# Designing a nanobody against Ixochymostatin

The target is Ixochymostatin, from Ixodes.

Target sequence: MKTYVLQALLLTLAVAVVRAANTGIEWPPKPQKCAEGETWKECVGSSCAELTCEHPEPSLGCTYDCNYGCYCAPDFFRNANKECVKKDKCP

Starting nanobody, numbered sequentially like the target: QVQLQESGGGLVQAGESLRLSCAASGGTFRLNSMGWFRQAPGKEREFVASIRLGDGDTYAMDFVKGRFTISRDNSKNTLYLQMNSLKPEDTAVYYCAAFPYRTYRPKPSSAAYWGQGTQVTVSS

Co-folded model of the target and the binder:
């Protein structure tokens, strides 16, 4: 009785570990090729991730959130059409 | 595993409307963006519209701007595409896709998951 319960617990734990390993989405996301004017950034705070034509000045500090994705590269600014452009192309 | 299932496609006349749905099931907690793509016969799959899941910010391509609206119901884990003023040129298979990173303009190659597609046919 006790031996069978221990074997069942070990088998159940092994199945749980396998299920956890097969959660589907790979993390962290693999680097992607971004559009022109964008660059791949990893674990960047939202407030520091990129500049926009509306808010072209850098933030004084970064939020503590962790974002992965394609963001405007240095000296590029996100416009209203969600394109990354040089400052002289901002309205 | 995350599964995406589109529905709501069909045959309609030009000028009519359709609403596509994409139901997401499974562990979706690491998805950061979702979007709609479409593929007409003999053409490459093209991006239509996207939504960022954290803040709900949306983007749509100019060829559908003002006619198509992407939205999401967080409580039902469902993505929508409201398609108004449909044209014969909108005839395509529409695909829902999900992405593990933040982007406005996702590429098809970077999708973590795809739906099976739903046919939209617009007759003149």
């Amino acid at each position: 009785m006790k031996t069978y319960v221990l074997q069942a617990l070990l088998l159940t734990l092994a199945v749980a570990v396998v299920r956890a390993a097969n959660t589907g989405i790979e993390w962290p996301p693999k680097p992607q090729k971004c559009a022109e004017g964008e660059t791949w950034k990893e674990c960047v705070g939202s407030s520091c991730a990129e500049l926009t034509c509306e808010h072209p000045e850098p933030s004084l500090g970064c939020t503590y959130d962790c974002n992965y994705g394609c963001y405007c590269a240095p000296d590029f600014f996100r416009n209203a059409n969600k394109e990354c452009v040089k400052k002289d192309k901002c309205p | 595993q995350v599964q995406l299932q589109e529905s709501g496609g069909g045959l309609v006349q030009a000028g009519e409307s359709l609403r596509l749905s994409c139901a997401a099931s499974g562990g979706t907690f690491r998805l950061n963006s979702m979007g709609w793509f479409r593929q007409a016969p003999g053409k490459e799959r093209e991006f239509v519209a996207s939504i960022r899941l954290g803040d709900g910010d949306t983007y749509a391509m100019d060829f559908v701007k003002g006619r198509f609206t992407i939205s999401r119901d967080n409580s039902k884990n469902t993505l929508y595409l409201q398609m108004n003023s449909l044209k014969p040129e909108d005839t395509a298979v529409y695909y829902c896709a999900a992405f593990p990173y933040r982007t406005y303009r996702p590429k098809p190659s970077s999708a973590a998951y795809w739906g099976q597609g739903t046919q939209v046919t617009v007759s003149s």

All structures and outcomes here are computed predictions, and none has been tested by experiment.

## CDR3 against the target's strands and loops

Problem, round 1. Y104->M changes a CDR3 tyrosine that rests against target R78 and K82. How does the variant compare with its parent, the best design so far?

Solution. It scores below the parent and is dropped. The model cannot place it reliably on the target, so its contacts are unknown. A flat ring may support the long arginine and lysine side chains better than flexible methionine can.

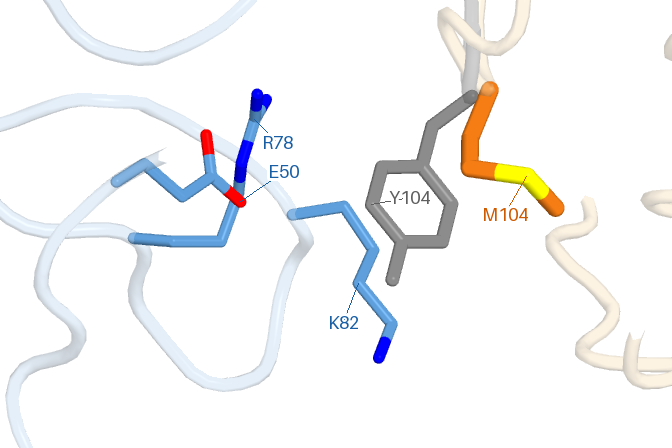
Y104->M laid onto the parent's pose near target E50, R78 and K82, with the old side chain gray, the new one orange and target residues blue. Here and below, any dashes link polar atoms that lie close in one sampled model; the text counts only contacts that most of the models share.

Problem, round 2. Binder Y113, late in CDR3, lies against target I25. What does Y113->R do?

Solution. Predicted affinity is higher, and the mutation is kept. R113 gives up the I25 contact and hydrogen bonds to the backbone of target T23. Arginine's reach and hydrogen-bond donors probably suit the exposed backbone of this loop.

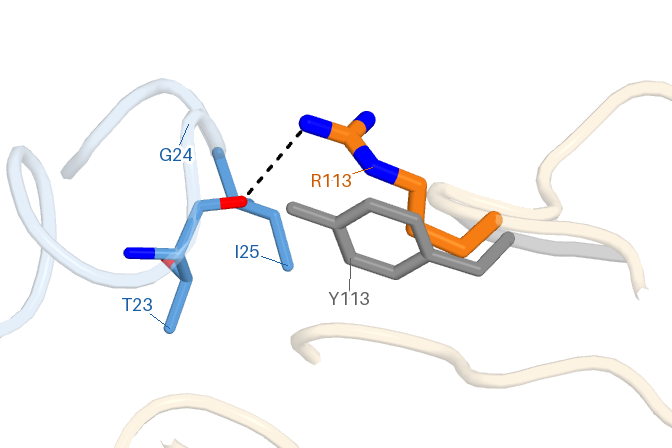
Y113->R beside target T23, G24 and I25.

Problem, round 3. K107 in CDR3 hydrogen bonds to the backbone of target K33. Does K107->R, which conserves the charge, make a difference?

Solution. The variant scores above the parent and replaces it. R107 now packs against K33, while binder R113 gains a hydrogen bond to the backbone of target G24. These contacts may outweigh the repulsion between R107 and K33, though the main cause is unclear.

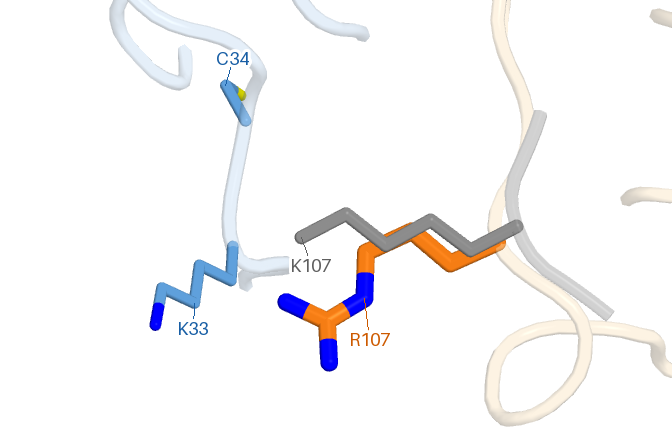
Position 107 with K107->R, next to target K33 and C34.

Problem, round 4. R102 in CDR3 packs against and hydrogen bonds to target N67, and its backbone pairs with that of target Y68 and C70. What follows from R102->L?

Solution. Predicted affinity is lower, so arginine stays. Leucine retains the packing and backbone pairing, and binder Y101 picks up target Y68, but the N67 hydrogen bond disappears. A short, nonpolar side chain seems poorly matched to the polar groups around this strand.

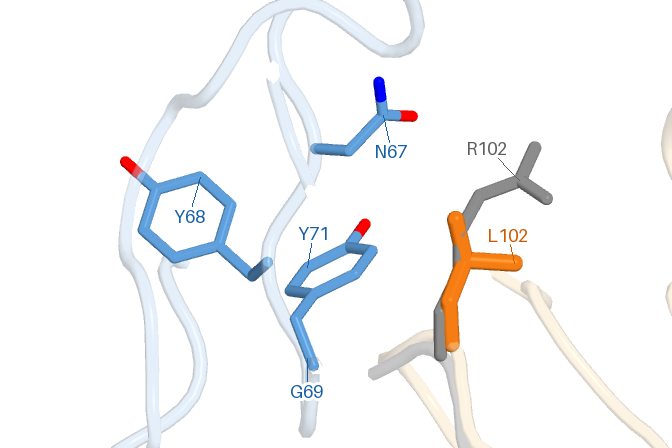
R102->L alongside target N67, Y68, G69 and Y71.

Problem, round 5. P100 in CDR3 sits against target I25 and P29. How does P100->Q fare?

Solution. It scores about level with the parent and is not adopted. Glutamine holds both contacts and hydrogen bonds to the backbone of target E26, and binder S110 bonds to target Q32. However, binder L31 and A112 lose I25, and binder Y101 loses P29. The polar gains plausibly cancel against the lost packing.

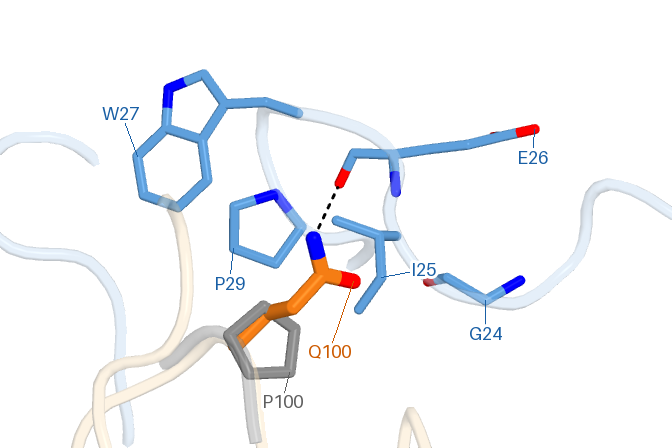
P100->Q near target G24, I25, E26, W27 and P29.

Problem, round 6. Y101 in CDR3 touches target P29, Q32, W40 and G69. What is the effect of Y101->M?

Solution. Predicted affinity rises, and this becomes the parent. M101 packs only on W40, but its neighbors form new hydrogen bonds: binder R102 to target S46, T103 to the target's C70 backbone, and the R105 backbone to target Q32. Binder P100 loses I25, and R102 loses its pairing with C70. Flexible methionine may let the loop settle better while still offering tryptophan a hydrophobic partner.

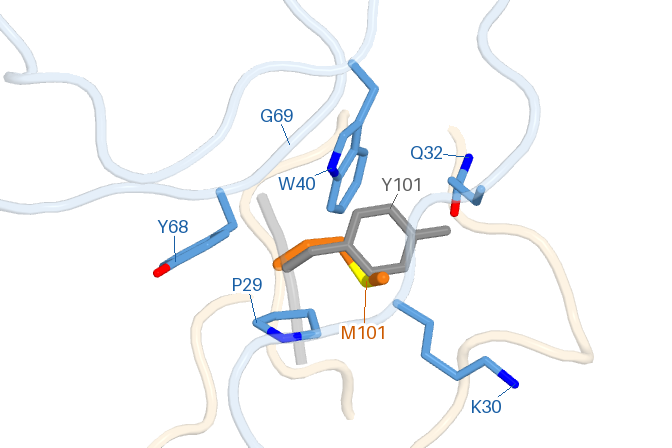
Y101->M among target P29, K30, Q32, W40, Y68 and G69.

Problem, round 7. Binder R102 now hydrogen bonds to target S46 and N67, packs on N67 and pairs with the Y68 backbone. How does R102->L do in this parent?

Solution. It scores far below, and is discarded. Leucine keeps the packing and pairing but loses the side-chain hydrogen bonds. Binder T103 also lets go of target C70, and the backbones of binder R105 and R107 release target Q32, although M101 gains Q32 and G69. Arginine may therefore help position the rest of CDR3.

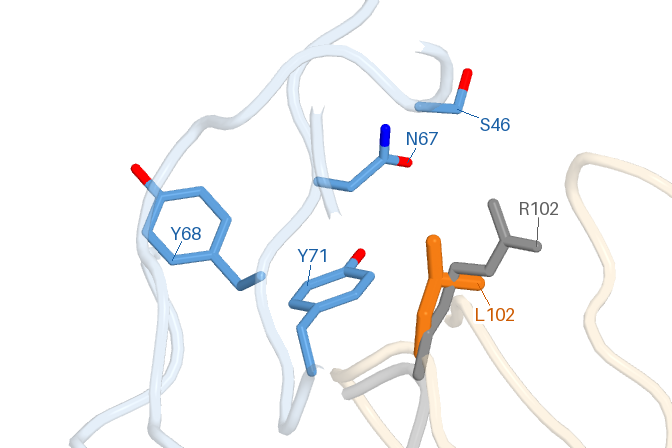
R102->L with target S46, N67, Y68 and Y71.

## CDR1 and CDR2 on the flanks

Problem, round 8. F29 in CDR1 only grazes target I25. What happens with F29->R?

Solution. Predicted affinity is essentially unchanged, and the parent stands. Arginine is just as distant from I25. The hydrogen bonds from binder R102 to target S46 and from binder R113 to target G24 vanish without evident cost. Position 29 is probably too peripheral for this swap to matter.

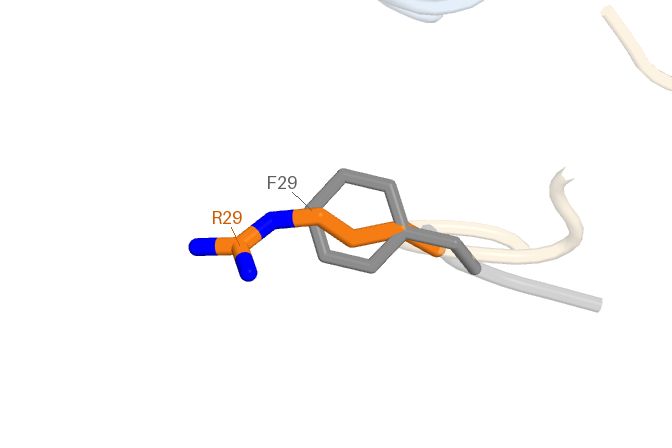
F29->R, with no target residue near enough to be drawn.

Problem, round 9. Y59 in CDR2 leans on target K82. What comes of the larger ring in Y59->W?

Solution. The variant scores below the parent and is set aside. Tryptophan touches target N81 as well as K82, and binder M101 gains target P29, but binder T103 loses its bond to the C70 backbone. The contacts offer no clear explanation; tyrosine's size may simply fit better.

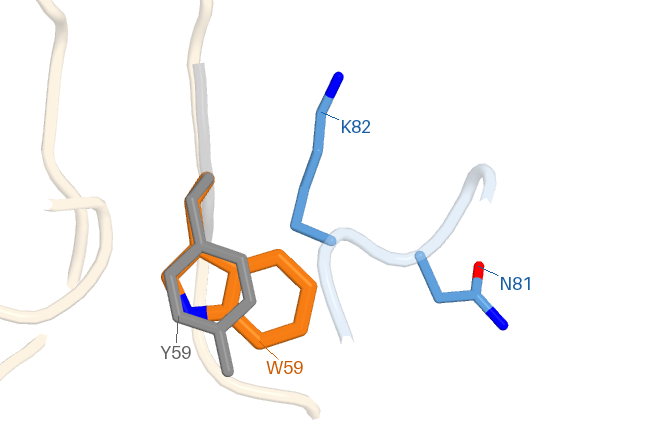
Y59->W beside target N81 and K82.

Problem, round 10. R30 in CDR1 lies across target I25 and W27. How does R30->F compare?

Solution. Lower predicted affinity leaves R30 in place. Phenylalanine touches the same residues, while binder M101 again gains target P29 and T103 loses target C70. Arginine may suit this patch because it can stack on tryptophan while leaving a charged tip in water, though the contacts do not establish that.

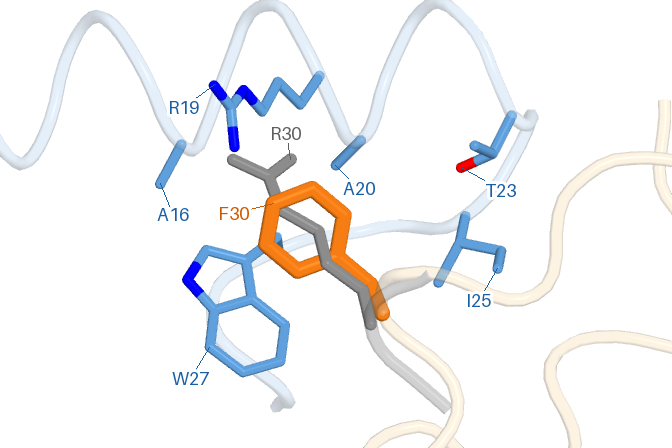
R30->F near target A16, R19, A20, T23, I25 and W27.

## Around target K82 and K33

Problem, round 11. Binder Y104 still rests on target R78 and K82. What does removing its hydroxyl with Y104->F do?

Solution. This variant scores above the parent and is carried forward. F104 keeps both contacts. The binder's T58 backbone bonds to K82, M101 gains target P29, and R102 pairs with target C70 again. Hydrogen bonds from R102 to target S46 and N67, and from T103 to C70, are lost. Taken with round 1, this suggests that the ring is the useful part and that it seats better without the hydroxyl.

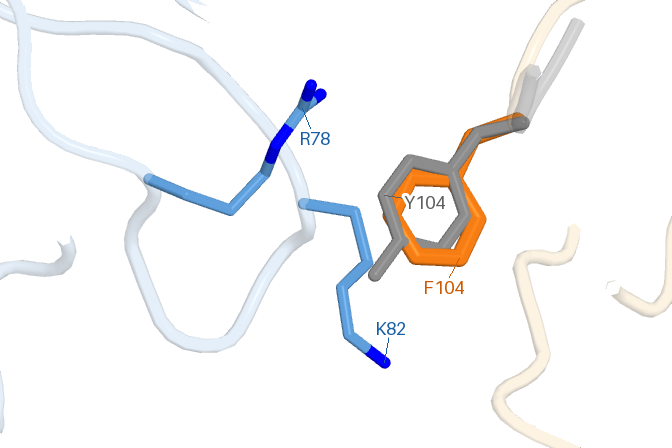
Y104->F against target R78 and K82.

Problem, round 12. Binder R107 packs on target Q32 and K33, bonds to Q32 through its own backbone, and hydrogen bonds to the K33 backbone. What results from R107->L?

Solution. The two designs score about the same, so R107 remains. Leucine preserves the Q32 contacts but loses K33. Binder T103 gains packing and a hydrogen bond at target C70, while R102 loses C70 and R105 loses target A35. Positive charge appears dispensable here, perhaps because the Q32 contacts do not need it.

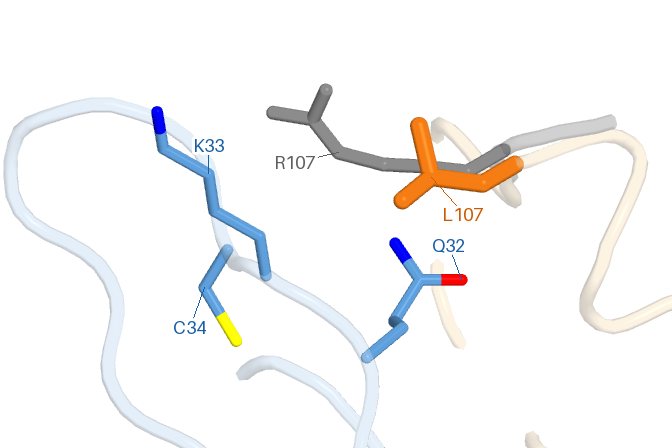
R107->L next to target Q32, K33 and C34.

Problem, round 13. Binder Y59 continues to pack on target K82. How does Y59->R fare?

Solution. Predicted affinity is much lower, and the mutation is rejected. No dependable binding pose emerges. A likely reason is that arginine removes the aromatic surface and brings positive charge toward target K82 and R78.

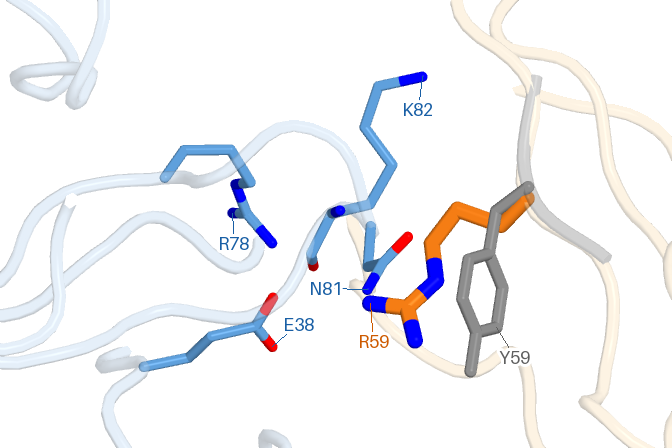
Y59->R laid onto the parent's pose near target E38, R78, N81 and K82.

Problem, round 14. D57 in CDR2 forms a salt bridge with target K82. What does the neutral replacement D57->Q do?

Solution. Predicted affinity hardly moves, and the parent is retained. Glutamine packs against K82 in place of the salt bridge. Water often weakens charge pairs at a protein's surface, which may be why simple contact serves about as well.

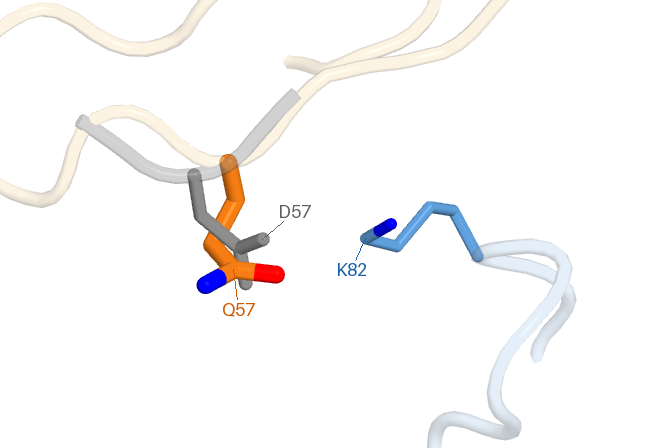
D57->Q beside target K82.

## CDR3 along the Y68 strand and near Q32

Problem, round 15. Binder R102 now packs on target N67, pairs with the Y68 and C70 backbone, and hydrogen bonds to Y71. What does R102->L do in this setting?

Solution. It scores far below the parent, which stays. The model finds no convincing placement for the variant. Leucine has fared poorly whichever hydrogen-bond partners arginine had, suggesting that the long, charged side chain matters more than any particular bond.

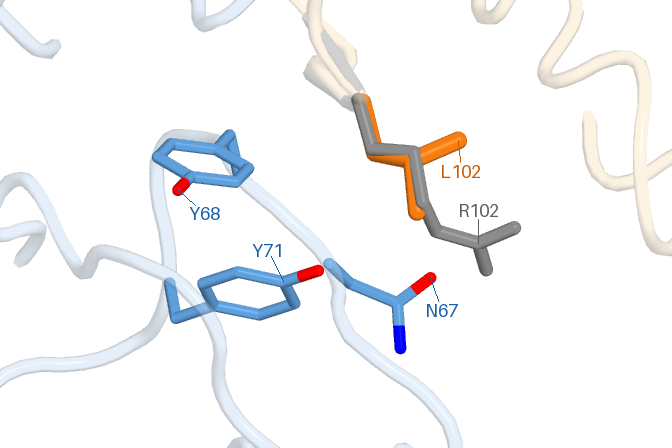
R102->L by target N67, Y68 and Y71.

Problem, round 16. P106 in CDR3 makes only glancing contact with target Q32. What is the outcome of P106->T?

Solution. Predicted affinity falls sharply, so proline is kept. Threonine has no consistent contact with the target. Binder M101 gains Q32, but R30 loses target I25, T58 loses target K82, and R102 loses its pairing with target C70. Proline restricts the backbone and probably holds CDR3 in shape, which would explain such distant effects.

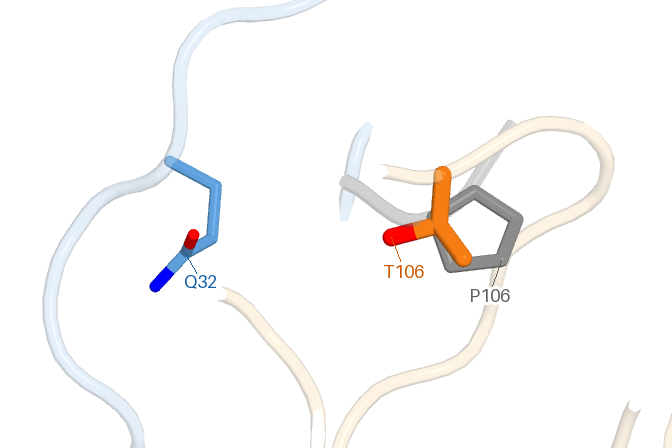
P106->T near target Q32.

Problem, round 17. R102->D reverses the charge of the binder residue that touches target N67, Y68, C70 and Y71. How does it compare?

Solution. The variant scores far below the parent and is not taken up. Aspartate keeps the backbone pairing and the Y71 hydrogen bond, and packs on Y71 instead of N67. Binder N32 bonds to N67, and binder R52 forms a salt bridge with target E50 but approaches the like-charged R78. Binder R30 and L31 lose target I25, and T58 loses K82. Hydrogen bonding alone seems insufficient without arginine's length or positive charge.

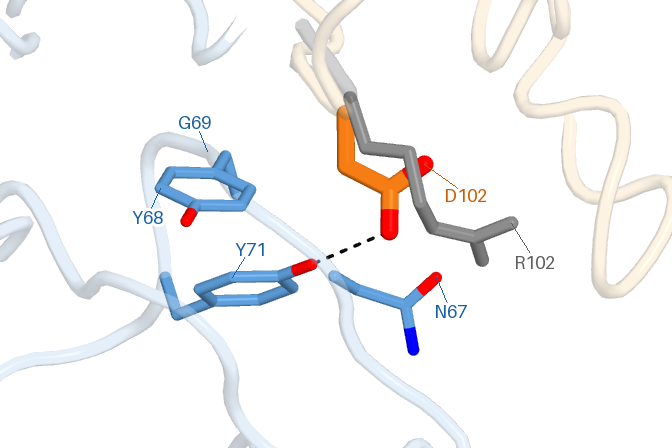
R102->D alongside target N67, Y68, G69 and Y71.

## The complete interface

The best design comes from round 11 and carries Y113->R, K107->R, Y101->M and Y104->F. It scores far above the starting nanobody, and its interface is predicted with confidence.

Final sequence: QVQLQESGGGLVQAGESLRLSCAASGGTFRLNSMGWFRQAPGKEREFVASIRLGDGDTYAMDFVKGRFTISRDNSKNTLYLQMNSLKPEDTAVYYCAAFPMRTFRPRPSSAARWGQGTQVTVSS

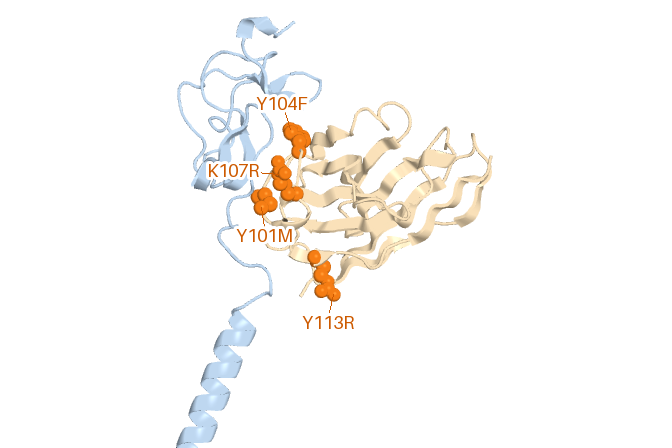
The final complex, with the target pale blue, the binder pale orange and side chains that differ from the start as orange spheres.

## What this target wants

The predictions favor an interface built around CDR3. Binder position 102 pairs with the target's strand at Y68 and C70 and prefers arginine. Beside it, methionine at 101 suits target P29 and W40, and phenylalanine at 104 suits target R78 and K82. Proline at 106 appears to shape the loop so that the backbones of 105 and 107 can meet target Q32. Arginine is favored over lysine at 107, though leucine does about as well. It is also favored over tyrosine at 113, even though R113 has no steady contact in the final model.

On the flanks, the predictions favor binder R30 across target I25 and W27, and binder Y59 against target K82. There is more freedom at binder positions 29, 57 and 100, where arginine, glutamine and glutamine respectively make little difference.

The changes most strongly disfavored are leucine or aspartate at 102, threonine at 106 and arginine at 59. Methionine at 104, tryptophan at 59 and phenylalanine at 30 also lower predicted affinity and are best avoided.